The target is an RTX toxin-activating lysine-acyltransferase from Enterobacterales, an enzyme that activates toxins by attaching fatty acyl chains to their lysines. The site lies where a helix and the loop leading into it meet several strands, and it is approached here by a 66-residue minibinder.

The target's sequence is: MSLIKESCNGKDDFSDHEKLGFAVSCMLMNNNYSFYHIKTLQYWTLEAIGQKQFKILFDYLDRPLGYITWAYLREDTLHRLIHDPHYCLHISEWNEGGIMCILDFCCRPGSAVYCLDYFKGVTPFANVEKMVWQSKRSGRLMTRKNRMQRK

The starting binder's sequence is: SRLSLEEVKQRARRQYASRATTSEAKRLYAAMENATSAAEATDAWQQLDDYFVDKLLAGDEEEEEQ

A model of the two together, with the target as the first chain:
């Protein structure tokens, strides 16, 4: 029920390293990230921030609440990403295709519903024609087609 | 700050008691309620989050690729 926002202390124009710090704050609250390799921050999190394919949310007390990262992949790149656990996207691959792939979504325990409801209502997610993600529960590739986008 | 076992359960109940309607969601919810440590309850709470992330990303439509 808490107010969710993209600003912190009235500010929403953060440096890349401020955004990284907020992302790490979210990871520290989430047991799924207990054994996260520090190099993953360099290759995935910071790269998503640099590509401007990163959003961070705060609660009403200006505390980091959750973040999401994504890429726009070609089908062959998506296939490699799903089937090779060591695959890292080259800088040129982040915006190479039309498949929106959620690369990471991390939030404070219990906030997933609230964060995703916020994200689904804003750009770019509100207008996505096709979205994919890898289920953290099953490991399977999941797909959503946005029926509103056919208009 | 760290939440006690009961604080975790209270928050998880508030969030998921009415949403846990499928057999899998009920199983995860029961694991949360039956937890005997804050760490165990938080893990179950996180698994409920992960379950509902897939449902929310799939949206209101019944379409889903396997």
């Amino acid at each position: 029920m808490s107010l969710i926002k993209e600003s912190c202390n009235g500010k929403d124009d953060f440096s890349d390293h401020e955004k990284l710090g907020f992302a790490v704050s979210c990871m520290l609250m989430n047991n799924n990230y207990s054994f996260y390799h520090i190099k993953t921050l360099q290759y995935w999190t910071l790269e998503a921030i640099g590509q401007k394919q990163f959003k961070i949310l705060f609660d009403y007390l200006d505390r980091p609440l959750g973040y999401i990262t994504w890429a726009y992949l070609r089908e062959d790149t998506l296939h490699r990403l799903i089937h090779d656990p060591h695959y890292c996207l080259h800088i040129s691959e982040w915006n190479e295709g039309g498949i929106m792939c959620i690369l990471d979504f991390c939030c404070r325990p219990g906030s997933a519903v609230y964060c995703l409801d916020y994200f689904k209502g804003v750009t770019p997610f509100a207008n996505v024609e096709k979205m994919v993600w890898q289920s953290k529960r099953s490991g399977r590739l999941m797909t959503r087609k946005n029926r509103m986008q056919r208009k | 700050s760290r939440l006690s076992l009961e604080e975790v359960k209270q928050r998880a109940r508030r969030q998921y008691a009415s949403r846990a309607t499928t057999s899998e969601a009920k199983r995860l919810y029961a694991a949360m309620e039956n937890a005997t440590s804050a760490a165990e309850a938080t893990d179950a709470w996180q698994q409920l989050d992960d379950y509902f992330v897939d449902k929310l990303l799939a949206g209101d439509e019944e379409e889903e690729e396997q």

The binder's third helix lies across the site, running from the target's N30, N32 and the P109–G110 turn toward L116 and W133, with its first two helices alongside. All structures and changes in binding described here come from computation, and none has been measured. Each round mutates the baseline, meaning the best design so far, and is compared with it.

What happens if we change Q to K at position 46 and D to H at position 54? The pair is expected to reduce affinity sharply. In the baseline, the binder's Q46 hydrogen-bonds to the target's N30, and its D54 to the target's W133 and S135. The variant cannot be placed reliably on the target. Disrupting these polar links is a plausible cause, though we cannot divide the blame.

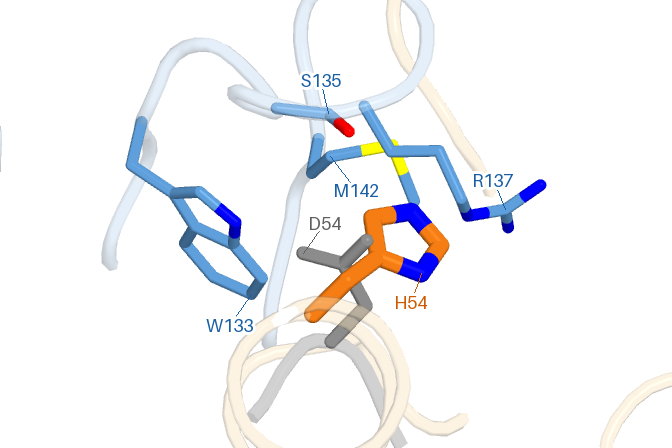
D to H at position 54 near the target's W133, S135 and R137, with the old side chain gray, the new one orange and target residues blue. Here and below, any dashes link polar atoms that lie close in one sampled model; some don't hold up in repeat predictions, and the text doesn't count them.

How about Q to H at position 66, the tip of the binder's tail? Affinity is expected to stay about the same, so we keep the baseline. The glutamine only grazes the target's L141, and the histidine finds no lasting partner. There seems to be little to lose here.

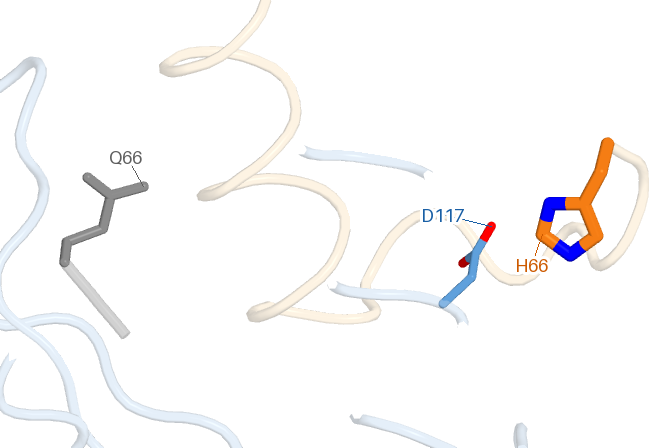
Q to H at position 66, with the old binder laid onto the new pose and the target's D117 shown.

Suppose we change T to S at position 42 and L to E at position 57? This is expected to hurt, and neither is kept. Position 42 hardly meets the target in either form. The binder's L57, however, nestles among the target's I102, L116, M131 and W133. The glutamate leaves that hydrophobic patch for M142, T143 and a salt bridge with R140, while the binder's L56 loses the target's V113. The salt bridge probably cannot repay the lost nonpolar contact, although the serine may contribute.

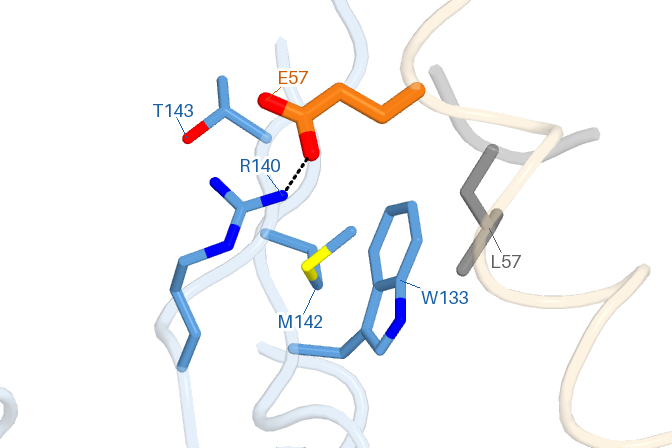
L to E at position 57 with the target's W133, R140, M142 and T143, the old binder laid onto the new pose.

What about D to N at position 54 together with L to R at position 57? A large reduction in affinity is expected, and no trustworthy complex emerges. Asparagine keeps the shape of aspartate but drops its charge and swaps one hydrogen-bond acceptor for a donor. Arginine brings a charge to the hydrophobic patch. Either could be responsible.

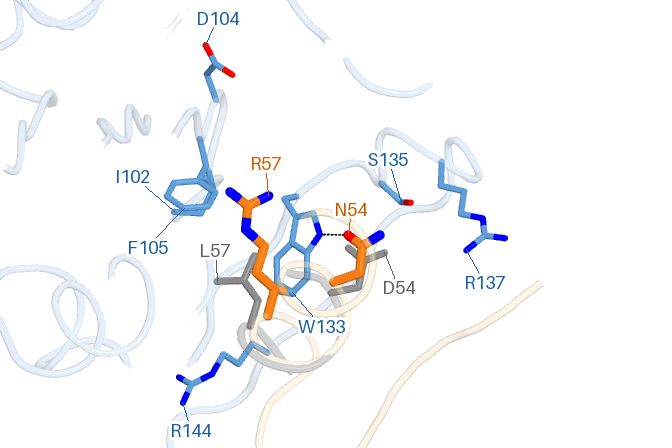
L to R at position 57 and D to N at position 54, near the target's I102, F105, W133 and S135.

Does it matter if we change Q to S at position 15 and E to M at position 61? Affinity is expected to hold roughly level, and the baseline stays. Serine, in the binder's first helix, preserves the glutamine's hydrogen bond to the backbone of the target's G110. Methionine gives up the tail's salt bridge with the target's R147, and the binder's Q46 and L57 lose their links to the target's N30 and I102. Apparently not every contact is essential.

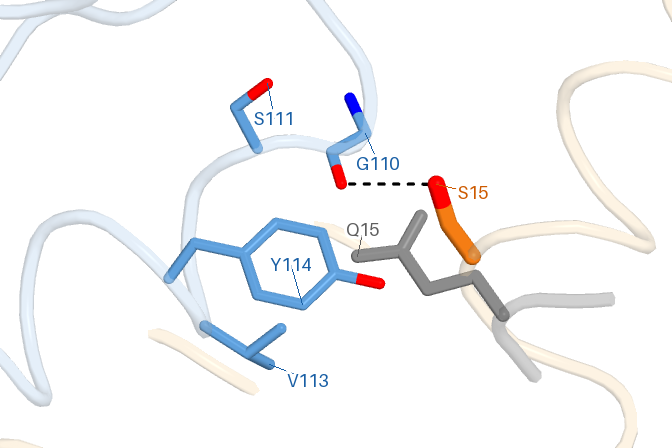
Q to S at position 15 beside the target's G110, S111, V113 and Y114.

And if we change E to Q at both positions 63 and 65? No real change in affinity is expected, so neither is adopted. The binder's Q63 now brushes the target's T143, and Q65 trades a few faint contacts for a hydrogen bond to the target's R140. Such a bond from a presumably mobile tail may be worth little.

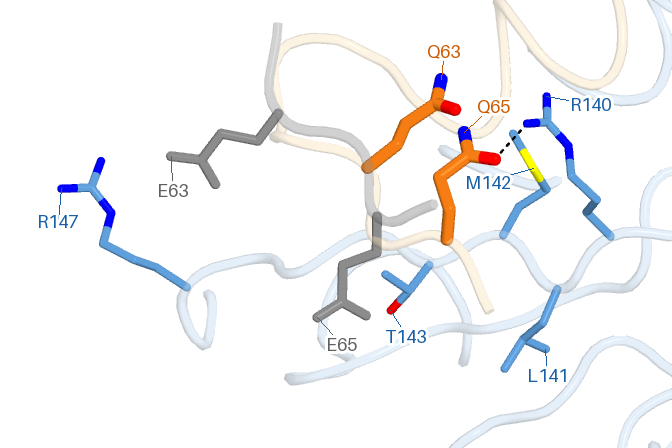
E to Q at positions 63 and 65, near the target's R140, L141, M142, T143 and R147.

What does L to P at position 57 do? It is expected to reduce affinity, and we leave it behind. Proline still reaches the target's L116 but loses I102, M131 and W133, while the binder's D54 picks up the target's M142. This lone mutation shows that position 57 matters in the model. Proline is short and disrupts helices, and like the charged replacements it probably cannot fill the patch as leucine does.

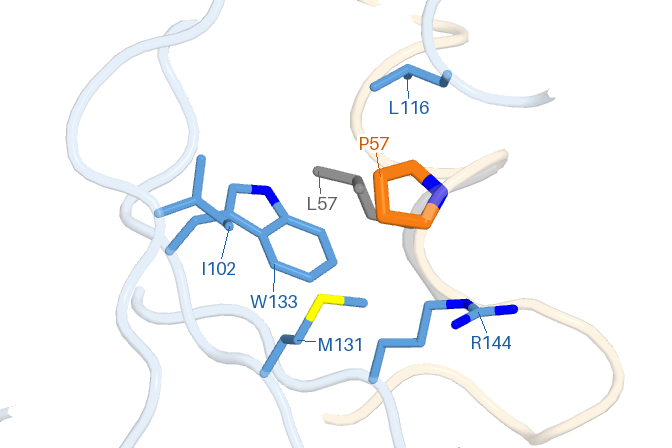
L to P at position 57 among the target's I102, L116, M131 and W133.

Now what if we change Q to M at position 15 and D to A at position 54? That is expected to hurt badly, and the binder's placement becomes uncertain. These side chains cannot reproduce the hydrogen bonds from position 15 to the target's G110 or from position 54 to its W133 and S135. Suspicion gathers around D54, but it has changed only in company.

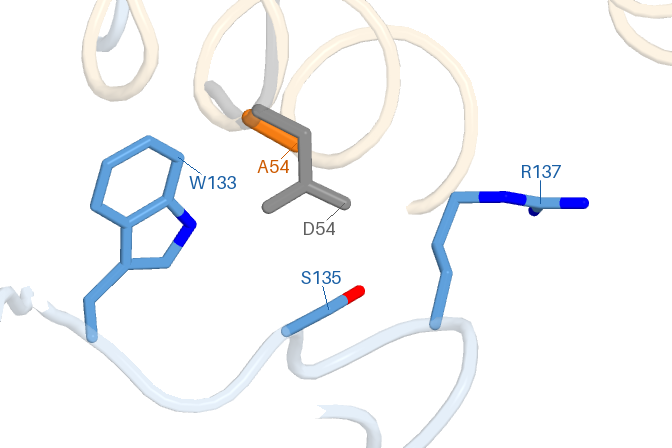
D to A at position 54 near the target's W133, S135 and R137, with the variant laid onto the earlier design's pose.

What comes of A to Y at position 58 and G to Y at position 59? Affinity is expected to fall steeply, with no dependable binding arrangement. These small residues sit where the binder's third helix ends, both just reaching the target's R144, and A58 also its W133. Bulky rings may crowd that surface, or losing glycine may restrict the backbone as it leaves the helix.

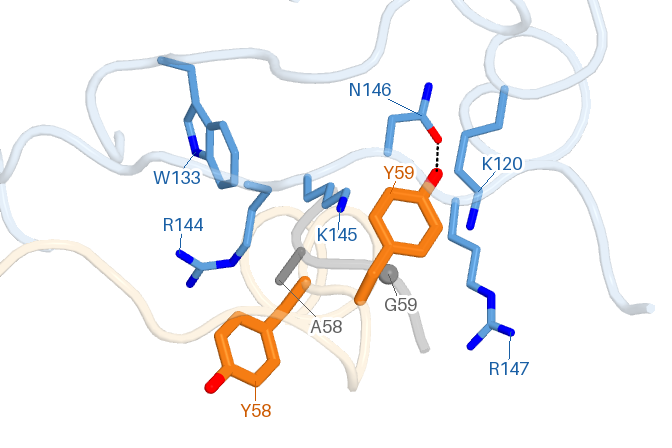
A to Y at position 58 and G to Y at position 59, near the target's K120, W133 and R144.

What should we expect from V to A at position 53? It is expected to enhance affinity, and it enters the baseline. Valine rests against the target's F105 and L116, whereas alanine only skims them and A112. Yet the binder's L56 now meets the target's D117, and its A58 settles against W133. The smaller side chain may let the helix seat better, and alanine also favors helices more than valine does. A residue can make less contact itself while its neighbors make more.

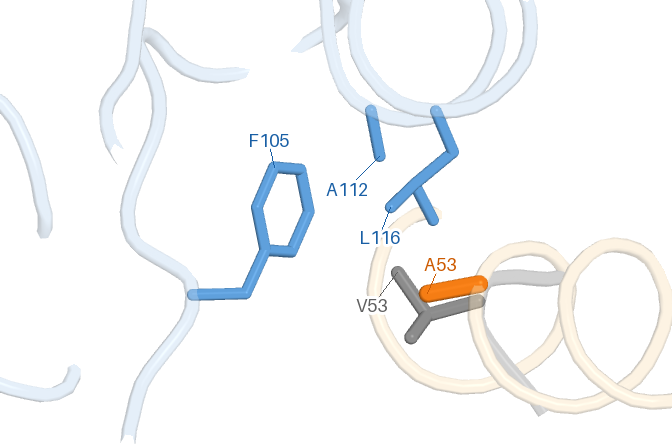
V to A at position 53 facing the target's F105, A112 and L116.

On this baseline, what follows from D to Q at position 54 and E to W at position 64? The combination is expected to hurt severely, and no convincing complex forms. The binder's E64 has no persistent partner to lose, which points toward D54 and its bonds to the target's W133 and S135. Glutamine is longer and neutral, and may miss that geometry. Still, the large tryptophan could cause trouble of its own.

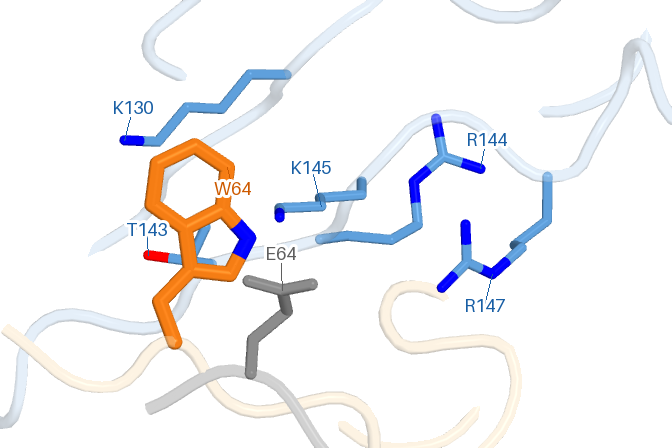
E to W at position 64 near the target's K130, T143, R144, K145 and R147, with the variant laid onto the earlier design's pose.

How does D to R at position 49 fare? It is expected to reduce affinity drastically, leaving the binder without a reliable placement. The aspartate lies against the target's G110 and A112 and hydrogen-bonds to the backbone where the target's helix begins. The start of a helix exposes backbone NH groups and tends to welcome negative charge. Arginine is likely both too long and of unsuitable charge.

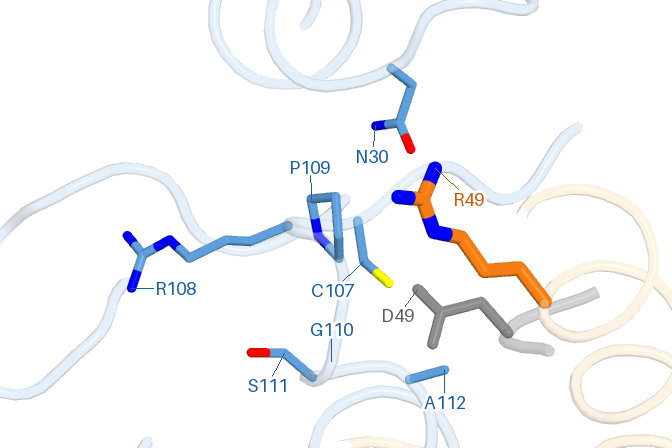
D to R at position 49 beside the target's P109, G110, S111 and A112.

What if we pair Q to D at position 15 with E to Q at position 65? This is expected to help, and both mutations join the baseline. The aspartate stays against the target's G110 without the old hydrogen bond, the tail's Q65 has no regular partner, and the binder's F52 gains contact with the target's V113. Another negative charge near the start of the target's helix might be useful, but the contacts do not settle the cause, and neither mutation is tested alone.

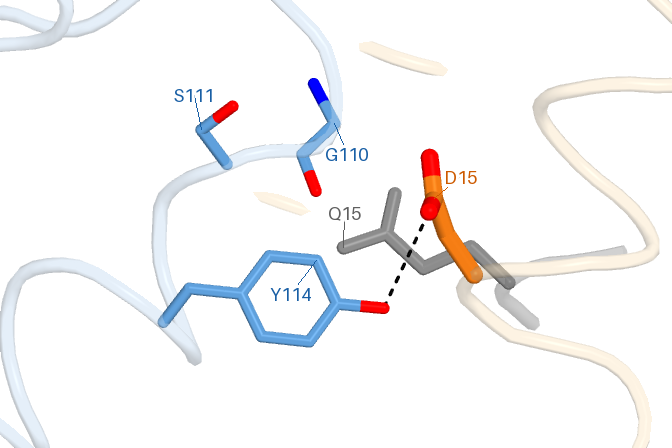
Q to D at position 15 near the target's G110, S111 and Y114.

What is the effect of R to Q at position 19? It is expected to hurt, so the arginine stays. From the binder's first helix, R19 leans against the target's V113, a contact the shorter glutamine does not maintain. Gains elsewhere, including a salt bridge from the binder's E64 to the target's R140, do not compensate. Arginine may be valuable here for its reach and the nonpolar part of its side chain.

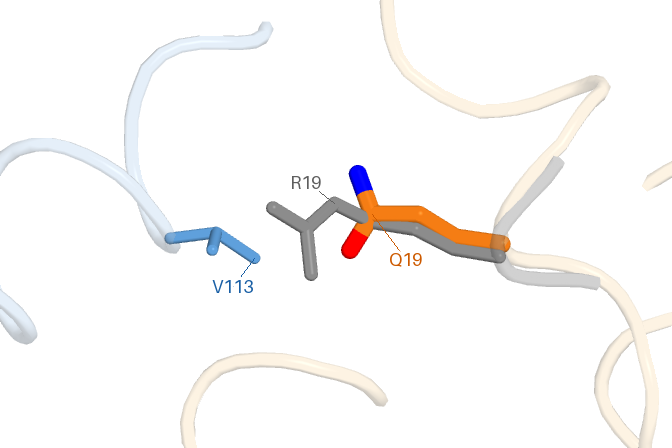
R to Q at position 19 beside the target's V113.

Where do D to N at position 49 and E to V at position 62 take us? They are expected to reduce affinity, and both are dropped. Asparagine keeps the backbone bonds to the target's G110 and A112 and adds S111. Meanwhile valine forfeits a salt bridge with the target's R147, and contact with the target's G110 is lost by the binder's W45 and gained by its Y16. More hydrogen bonds need not mean a better design. A preference for negative charge at position 49 would fit both replacements tried there, though the valine may share the blame.

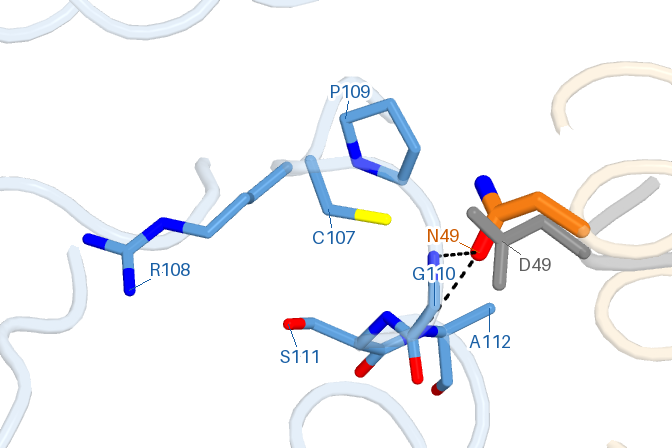
D to N at position 49 along the target's P109, G110, S111 and A112.

What happens with D to M at position 50 and L to I at position 56? Together they are expected to enhance affinity, and both are carried forward. Methionine gives up a hydrogen bond to the target's N32 but still lies along K136 and R137, whose long aliphatic stems can suit a nonpolar neighbor. Isoleucine keeps the target's V113 and L116 and the backbone bond to K120, while adding close contact with D117 and K120. The binder's Q46 regains its bond to the target's N30, though its Y51 and L57 lose links to the target's R137 and R144. Better nonpolar fit is a reasonable inference, but the credit belongs to the pair.

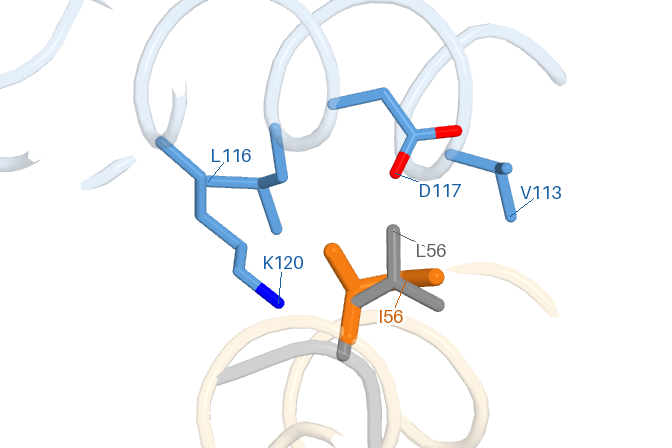
L to I at position 56 against the target's V113, L116, D117 and K120.

That design is the best overall, with a confidently modelled interface and an expected affinity far above the start. It carries Q to D at position 15, D to M at position 50, V to A at position 53, L to I at position 56 and E to Q at position 65.

Its sequence is: SRLSLEEVKQRARRDYASRATTSEAKRLYAAMENATSAAEATDAWQQLDMYFADKILAGDEEEEQQ

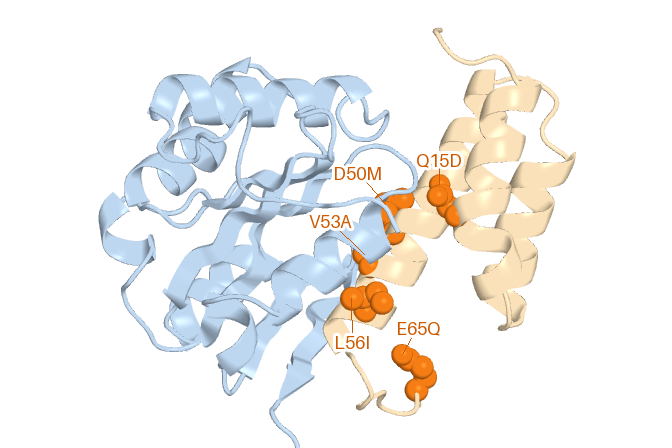
The whole final complex, with the target pale blue, the binder pale orange and the side chains that differ from the start as orange spheres.

So what does this target want from a binder? The predictions favor a helix with aspartate at position 49, facing the backbone of the target's G110 and A112, and leucine at position 57, filling the patch formed by I102, L116, M131 and W133. They also favor keeping aspartate at position 54 for the target's W133 and S135, although it is never changed alone. Position 53 does better with small alanine than with valine, and position 19 with an arginine that reaches the target's V113. Aspartate at 15, methionine at 50 and isoleucine at 56 are supported only as members of pairs, and extra polar contacts from the tail show little benefit. The changes to avoid, on these predictions, are removing or reversing the charge at 49, replacing D54, putting a charge or proline at 57, and placing bulky rings together at 58 and 59.